# Minibinder swaps against TsaB

The target was TsaB from Bacillales, the tRNA (adenosine(37)-N6)-threonylcarbamoyltransferase complex dimerization subunit type 1.

Target sequence: MKVLAIDTSNYVMGVSLIDEENVIGEIITNLTKNHSVRLMPAVEKLLKECGVKPKELTKIVVAAGPGSYTGVRIGVTAAKTLAWSLQIPIVGVSSLEVVAANGANFNGLICPLFDGRRGQIYTGLYTYEGEQLTSIEEDRIILIVDWLQMLKDKG

Starting minibinder: MSEEGRAGELGRAFILFFNNSGAFIPTKKDLSSNKLVPEDEDEDEDEDEELTKRLEEMYLAYFERFKNQ

Modelled complex:
């Protein structure tokens, strides 16, 4: 099972290739410009460097937001296009969950957030139970002052 | 399991989501739709559809060149 993962939902453009449960390559760039024109060349380079033909892909996973609106559209459109062309499944994942998952080496609560408008944030609350990421508070948009009060009450 | 400092952290995060419900094989119509696109209350949805169409065309053209490698 070879999976291509795409995340352009925030400042960083990332593509990763996973074989079974092992990451076999990834390209991450911190360039602020031209994600739209850089993404497919990065996918092509990743596949070539890893020796994986496009037709070997079995699934595409894409960060579906929240995040940069234009950035999310870039990644999602590329992912849908690849999945349609290859006739393979696509699955969307919350960008908050992706951020939370990168806390795999931390004990305790994980609170990913992205800026919303007018004092709001996109956020949620997670923890690891072993290697499994578990949602404690569902993803939501909320005023930051209300979120901080809820976290204070929770302890 | 990759050893590494911070290499592979994007990919490892995505492994958790391989079996998420809602996986689907896109139709041609799905390419230009808002499927998987987050809801936004901005009023510029017509411009968003134009952007999506341009991206679709660019990515199909690009991928056609290398998909048979």
């Amino acid at each position: 099972m070879k999976v291509l993962a795409i995340d352009t939902s925030n400042y960083v453009m990332g593509v990763s290739l996973i074989d079974e449960e092992n990451v076999i390559g990834e390209i991450i760039t911190n360039l602020t410009k031209n994600h739209s024109v850089r993404l497919m060349p990065a996918v092509e380079k990743l596949l070539k460097e890893c020796g994986v033909k496009p037709k070997e892909l079995t699934k595409i996973v894409v960060a579906a937001g929240p995040g940069s609106y234009t950035g999310v559209r870039i990644g999602v459109t590329a992912a849908k296009t690849l999945a349609w062309s290859l006739q393979i499944p696509i699955v969307g994942v919350s960008s908050l969950e992706v951020v939370a998952a990168n806390g795999a080496n931390f004990n305790g609560l994980i609170c990913p957030l992205f800026d919303g408008r007018r004092g709001q944030i996109y956020t949620g609350l997670y923890t690891y139970e072993g290697e499994q990421l578990t949602s404690i508070e569902e993803d939501r948009i909320i005023l930051i002052v209300d979120w901080l009060q809820m976290l204070k009450d929770k302890g | 399991m990759s050893e590494e400092g911070r290499a592979g952290e994007l990919g490892r995060a995505f492994i958790l989501f391989f079996n998420n419900s809602g996986a689907f094989i896109p139709t041609k119509k799905d390419l230009s739709s808002n499927k998987l696109v987050p809801e936004d209350e901005d009023e510029d949805e017509d411009e968003d559809e134009e952007l999506t169409k341009r991206l679709e065309e660019m990515y199909l053209a690009y991928f056609e060149r290398f998909k048979n490698q």

All structures and outcomes here reflect a model's prediction of the interface, and none was measured in a lab.

Trial 1. With A23E/F24L/L55I applied to the starting design, the first template, predicted binding was greatly reduced. Binder F24 had lain against target I90, their backbones hydrogen bonded, with A23 grazing the same stretch. Binder L55 had rested on the target helix bearing I74 and T77. The variant could not be placed reliably, so the responsible swap remained unknown.

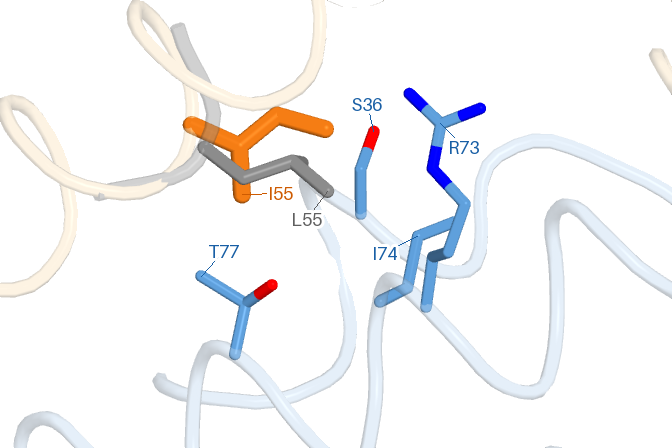
L55I beside target R73, I74 and T77, with the old side chain gray, the new one orange and target residues blue. In every panel, a dashed line is a polar contact in that particular model; the discussion ignores those that don't recur across predictions.

Trial 2. Carrying P26T/N68I/Q69K, the modelled complex appeared far less stable than the template's. The binder's loop residue P26 had sat against target A83, W84 and I90. In the binder's tail, N68 had hydrogen bonded to target K55, while Q69 made little contact. No dependable pose emerged. Threonine may have loosened the loop, and isoleucine's side chain could not replace the hydrogen bond.

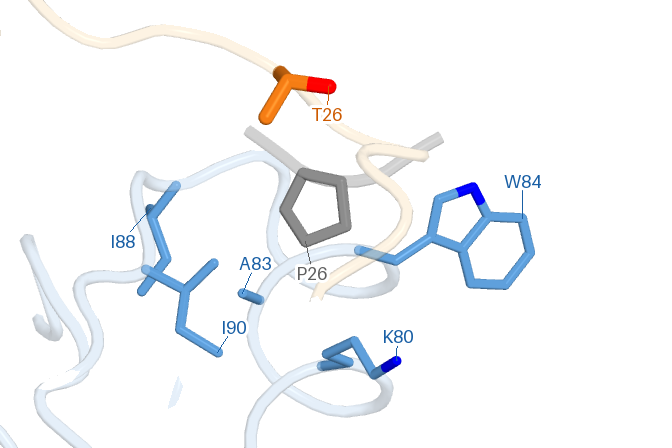
P26T near target A83, W84 and I90, with the variant laid onto the template's pose.

Trial 3. The G11N/L16F/F24E/N68Q variant was predicted to bind far less favorably than the template. In the binder's first helix, the G11 backbone had bonded to target E26, and L16 had touched target A101. The variant's placement was uncertain. Crowding at position 11 or a charge beside hydrophobic target I90 could have contributed, as could disturbing the bond to target K55.

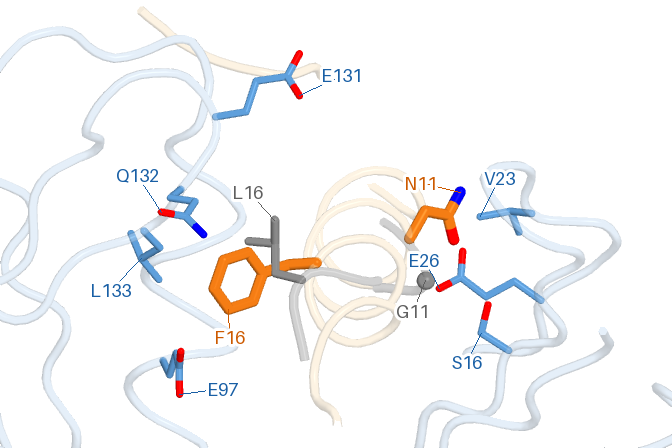
G11N and L16F, with target S16, E26, E97 and L133.

Trial 4. With D48H/L60D/Y62M in the binder's third helix, predicted binding was reduced. H48 preserved the aspartate's contacts with target Y69 and R73. However, D60 scarcely reached target T81 and W84, which leucine had covered, and M62 kept target M40 and P41 but lost the tyrosine's hydrogen bond to target E44. The losses at 60 and 62 seemed the likelier causes.

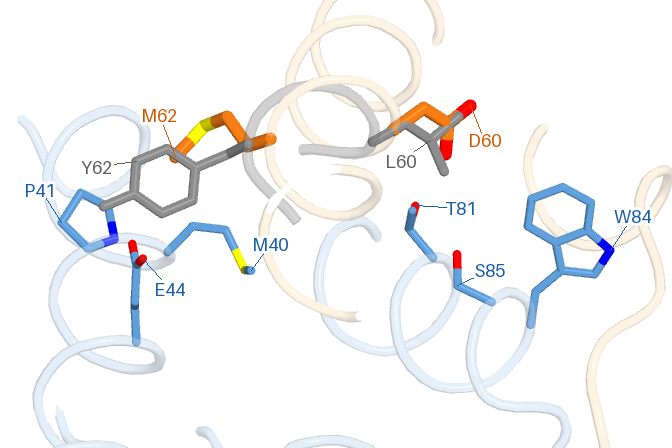
Y62M and L60D, with target M40, P41, E44, T81 and W84.

Trial 5. Carrying L16F/K28Q/D30F/Y59D, the predicted complex appeared much less stable than the template's. Binder K28 had leaned on target W84, and the D30 backbone had bonded to target K80. Binder Y59 had nestled among target M40, T77, A78 and T81, bonding to the target S36 backbone. No trustworthy pose was found, but burying aspartate's charge in that largely nonpolar site was a plausible cost.

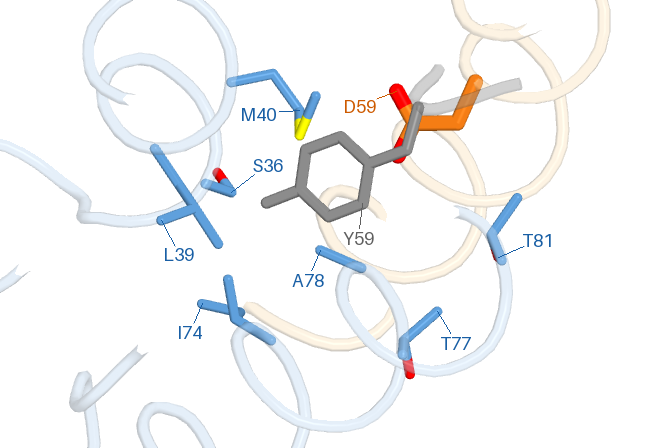
Y59D among target S36, M40, T77, A78 and T81.

Trial 6. In simulations, V37I/P38Q/E56M was predicted to bind more favorably and became the template. The larger I37 added target V72 to valine's contacts with target R73 and V76. Q38 formed a backbone hydrogen bond with target A64, which proline had only brushed, and reached target G65 and S94. M56 stayed as peripheral as the glutamate. A closer fit of the binder's central loop probably outweighed the loss of hydrogen bonds from binder N34 and T52 to target R73.

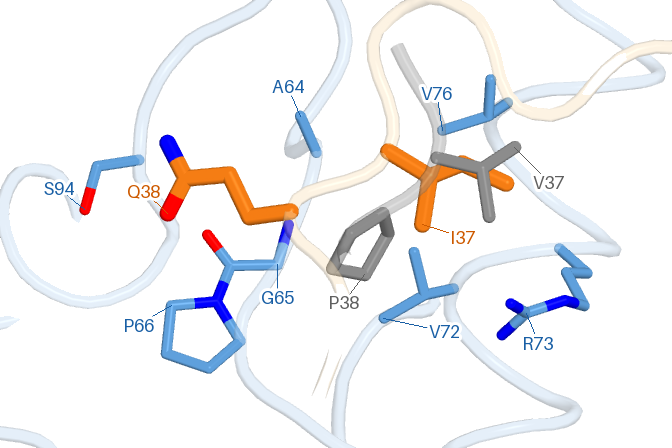
P38Q and V37I, with target A64, G65, V72, R73, V76 and S94.

Trial 7. With F18K/N20R/D48S/Y59H applied, predicted binding was enhanced, and all these swaps entered the template. R20 lay along target V91 and V93 and formed a salt bridge with target E97, where asparagine had hardly engaged. K18 gave up phenylalanine's contacts with target V3, I18 and V61, but kept its backbone bond to target K59 and met target E20. S48 left target Y69 and replaced a salt bridge to target R73 with a hydrogen bond. H59 retained tyrosine's packing while bonding to the backbone of target I74 instead of S36. The new charge pair was an attractive explanation, though it was not isolated.

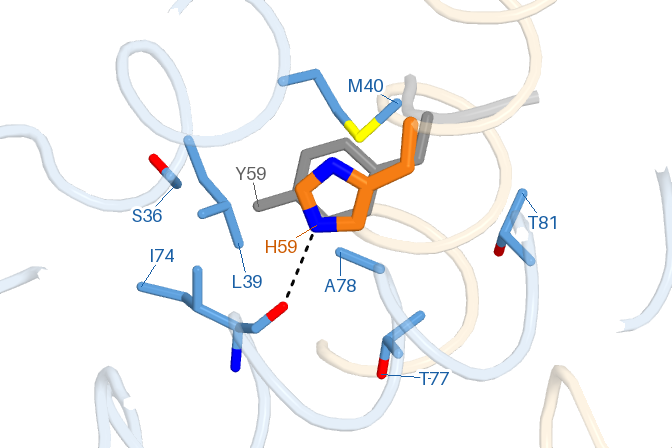
Y59H among target S36, M40, I74, T77, A78 and T81.

Trial 8. Carrying M1Q/K28R/L55A/H59M, the modelled complex appeared far less stable than the template's. Binder position 1 stayed off the interface, and R28 still met target W84. A55 only grazed target I74, where leucine had spanned target R73, I74 and T77. M59 lost target T77 and the bond to target I74, and binder Y62 lost its bond to target E44. Alanine probably left too much of the target helix uncovered.

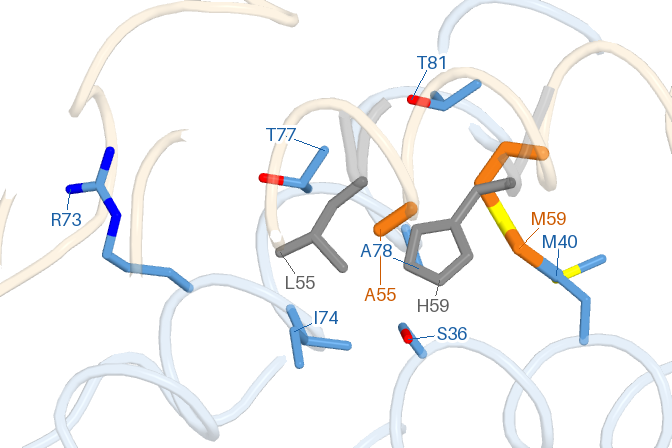
H59M and L55A, with target M40, R73, I74, T77 and T81.

Trial 9. The L10K/F14I/A23L/L55H variant was predicted to bind much less favorably than the template. Binder L10 had covered target D7, G14, V15 and S16, and F14 had filled a hydrophobic site formed by target A5, V61, V62, V93 and V98. The variant had no credible pose. Shrinking F14 or putting polar groups in place of either leucine could have undermined the packing, while the effect of enlarging peripheral A23 was unclear.

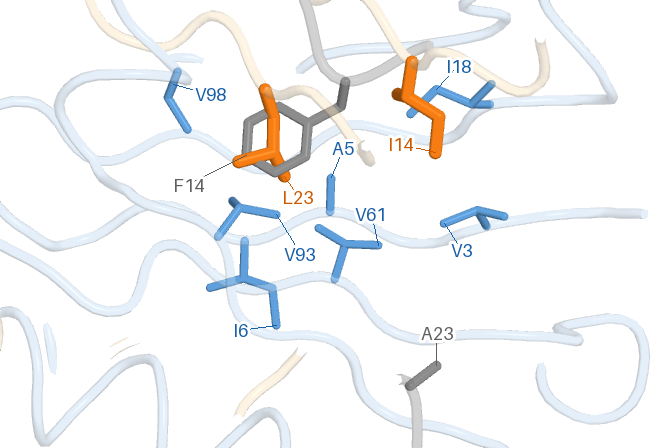
F14I and A23L, with target A5, V61, V93 and V98.

Trial 10. With M1Y/G11P/Q38I applied, predicted binding fell sharply. Y1 made no lasting contact, and I38 kept the backbone bond to target A64. P11, lacking an amide hydrogen, touched target E26 without glycine's hydrogen bond. Binder G8 also lost its bond to that glutamate, and L10 lost target D7 and G14. Proline had probably unseated the start of the first helix.

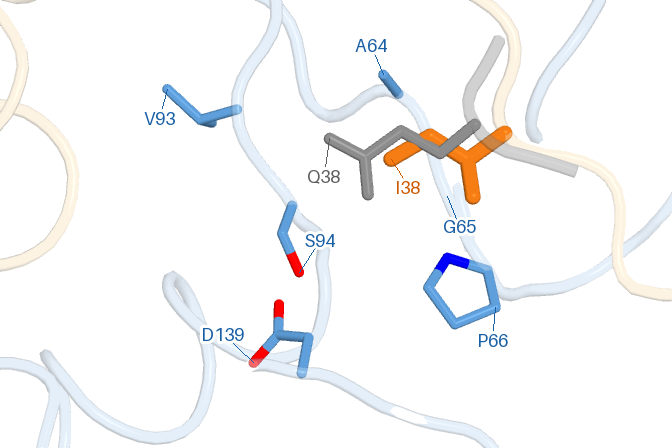
Q38I beside target A64, G65, P66 and S94.

Trial 11. Carrying F17L/H59N/F66Y, the predicted complex appeared about as stable as the template's, and the swaps were not kept. L17 preserved the contacts with target V93, E97 and V98. Y66 traded target M40 for L47 and K48. N59 still met target M40, A78 and T81 but lost T77 and the bond to I74. Since M59 had lost the same contacts, this pointed further toward L55A as the problem in trial 8.

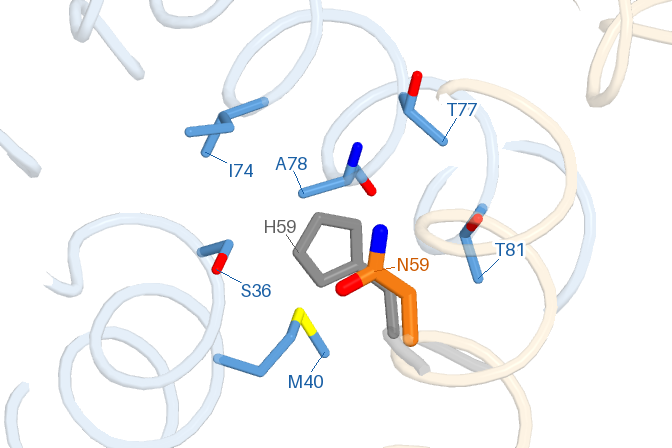
H59N among target M40, I74, T77, A78 and T81.

Trial 12. In simulations, A13Q/Q38Y/D40W/M56L was predicted to bind less favorably than the template. Previously marginal, binder position 13 gained a hydrogen bond to target N102. Y38 kept the bond to target A64 and added G65 and P66, while W40 reached target P66, G67, Y69 and Y122, where aspartate had made no steady contact. L56 remained peripheral. Binder F63 lost target P54 and F66 lost target M40, but the contacts did not clearly explain the decline.

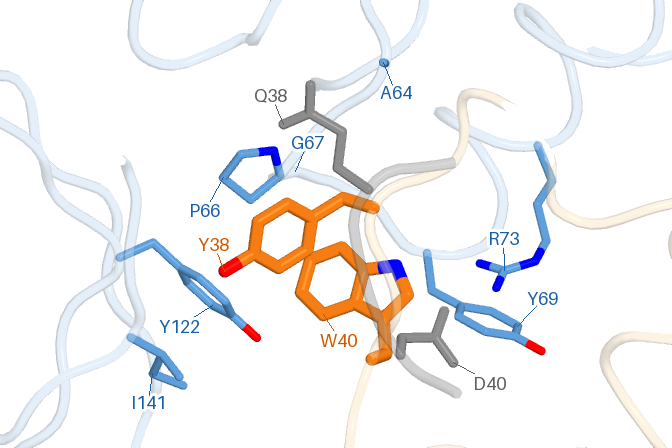
Q38Y and D40W, with target A64, P66, G67, Y69 and Y122.

Trial 13. With N34S/L60Q/Y62L applied, predicted binding was greatly reduced. Binder position 34 was marginal before and after. Q60 kept target T81 but lost W84, and L62 kept target M40 but lost P41 and the bond to E44. As in trial 4, the results suggested a need for a hydrophobic group at 60, a hydrogen-bonding ring at 62, or both.

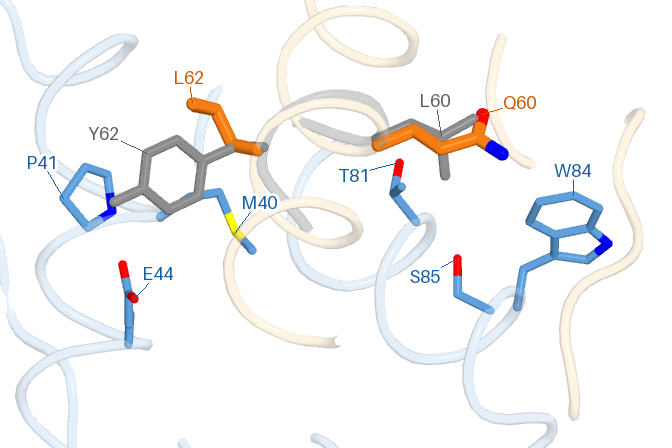
Y62L and L60Q, with target M40, P41, E44, T81 and W84.

Trial 14. Carrying P26E/L36M/E39L, the modelled complex appeared far less stable than the template's, and the binder adopted a different pose. P26 and L36 had both rested on target I90, but neither replacement held a steady contact. Binder position 39, previously free, now touched target Y122 and bonded through its backbone to target R117. These contacts apparently did not make up for the original loop packing.

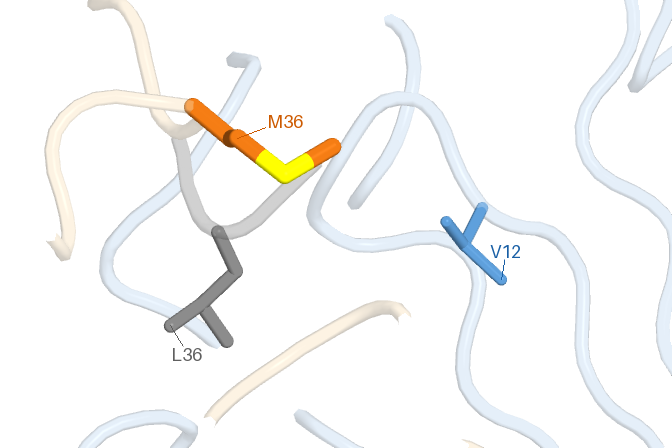
L36M and target V12, with the template laid onto the variant's pose.

Trial 15. The L16K/L51K/T52N variant was predicted to bind more favorably and became the template. Leucine at 16 had merely touched target A101 and Y128, whereas lysine hydrogen bonded to the former's backbone and to the latter. N52 bonded to target R73 and rested on T77, both only grazed by threonine. K51 lost target T70 and put a like charge near target R73. Binder Q38 shifted from target A64 to bond with the G67 backbone. The new hydrogen bonds probably outweighed any repulsion.

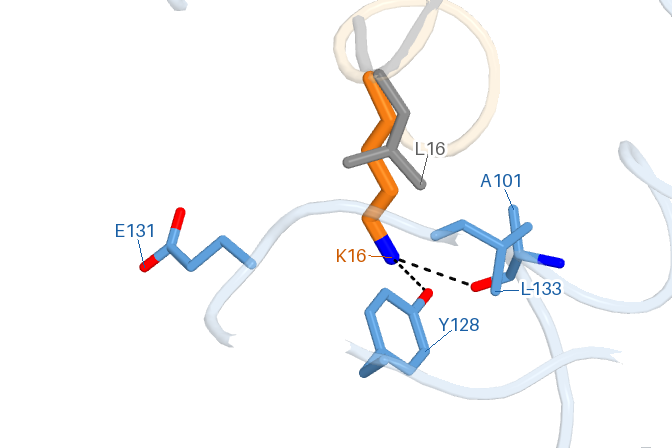
L16K beside target A101 and Y128.

Trial 16. With K28E/D40E/F66Y applied, predicted binding was reduced. E28 still touched target W84, and Y66 again traded target M40 for L47 and K48. E40 lost aspartate's contact with target Y69, while binder Q38 lost target G67 and Y69. Because F66Y had appeared in the neutral trial 11, the loosened central loop or the charge reversal at 28 seemed more likely responsible.

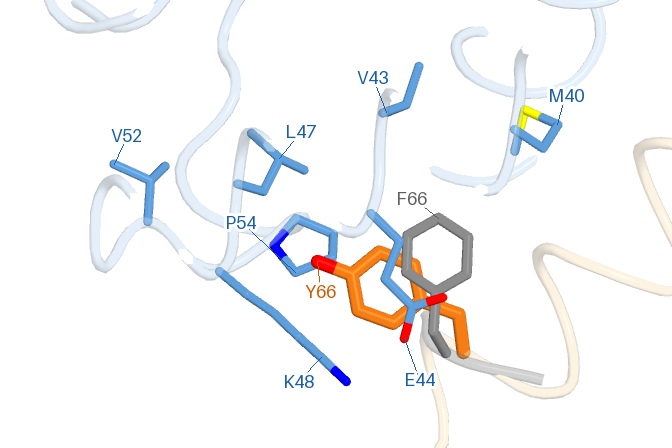
F66Y among target M40, E44, L47, K48 and P54.

Trial 17. Carrying E9V/K18S/L36E, the predicted complex appeared much less stable than the template's. V9 lost the backbone bond to target E26. S18 kept its bond to target K59 but no longer reached M1 or E20. E36 abandoned leucine's contacts with target I90 and G92 for a salt bridge with target K80, while binder K35 lost its bond to that lysine and Q38 lost target G67 and Y69. The salt bridge was probably a poor trade for hydrophobic anchoring.

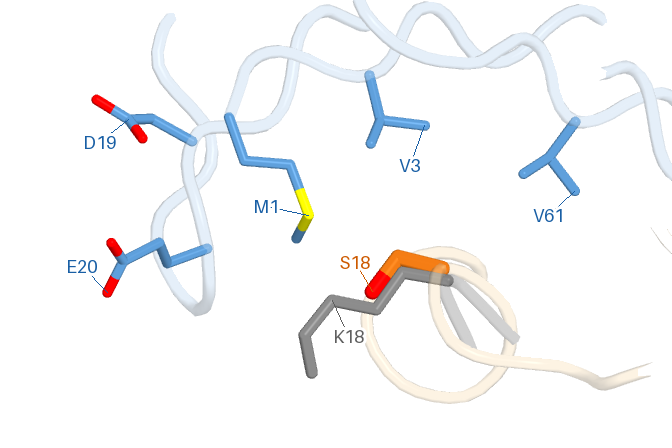
K18S, with target M1, V3, E20 and V61.

The best design came from trial 15 and carried L16K/F18K/N20R/V37I/P38Q/D48S/L51K/T52N/E56M/Y59H. It was predicted to bind far better than the start, with a confidently modelled interface.

Final minibinder: MSEEGRAGELGRAFIKFKNRSGAFIPTKKDLSSNKLIQEDEDEDEDESEEKNKRLMEMHLAYFERFKNQ

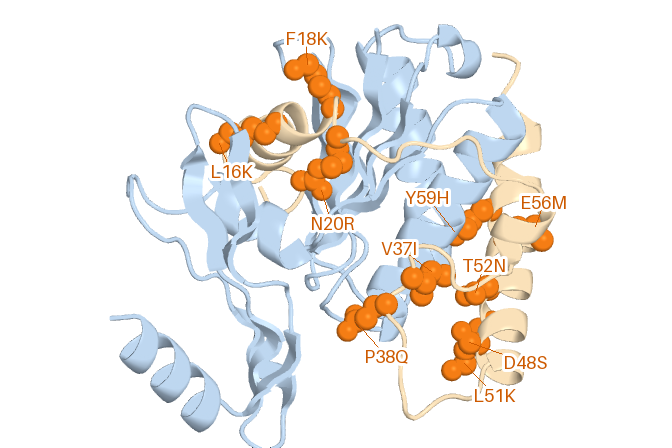
The whole final complex, with the target pale blue, the binder pale orange and side chains that differ from the start as orange spheres.

The predictions favored a conserved hydrophobic core with polar additions around it, although swaps always came in groups and individual roles remain inferences. In the first helix, they favored leucine at 10, phenylalanine at 14 and glycine at 11, with the nearby backbone free to bond to target E26. Position 17 tolerated leucine or phenylalanine. Long basic side chains suited 16 and 20, reaching target Y128 and E97 respectively.

In the middle of the binder, the predictions favored keeping F24, P26 and L36 against target I90, with isoleucine at 37 and glutamine at 38. In the third helix, they favored small polar groups at 48 and 52 toward target R73, leucine at 55 and 60, and tyrosine at 62 for target M40 and E44. Histidine suited 59, with asparagine tolerated. Binder F63, never varied, covered target M40, L82 and L86.

The models argued against proline at 11, acidic residues at 24, 26, 36, 59 or 60, and shrinking the hydrophobic anchors. Extra contacts alone, such as those from bulky aromatics at 38 and 40, did not ensure better predicted binding.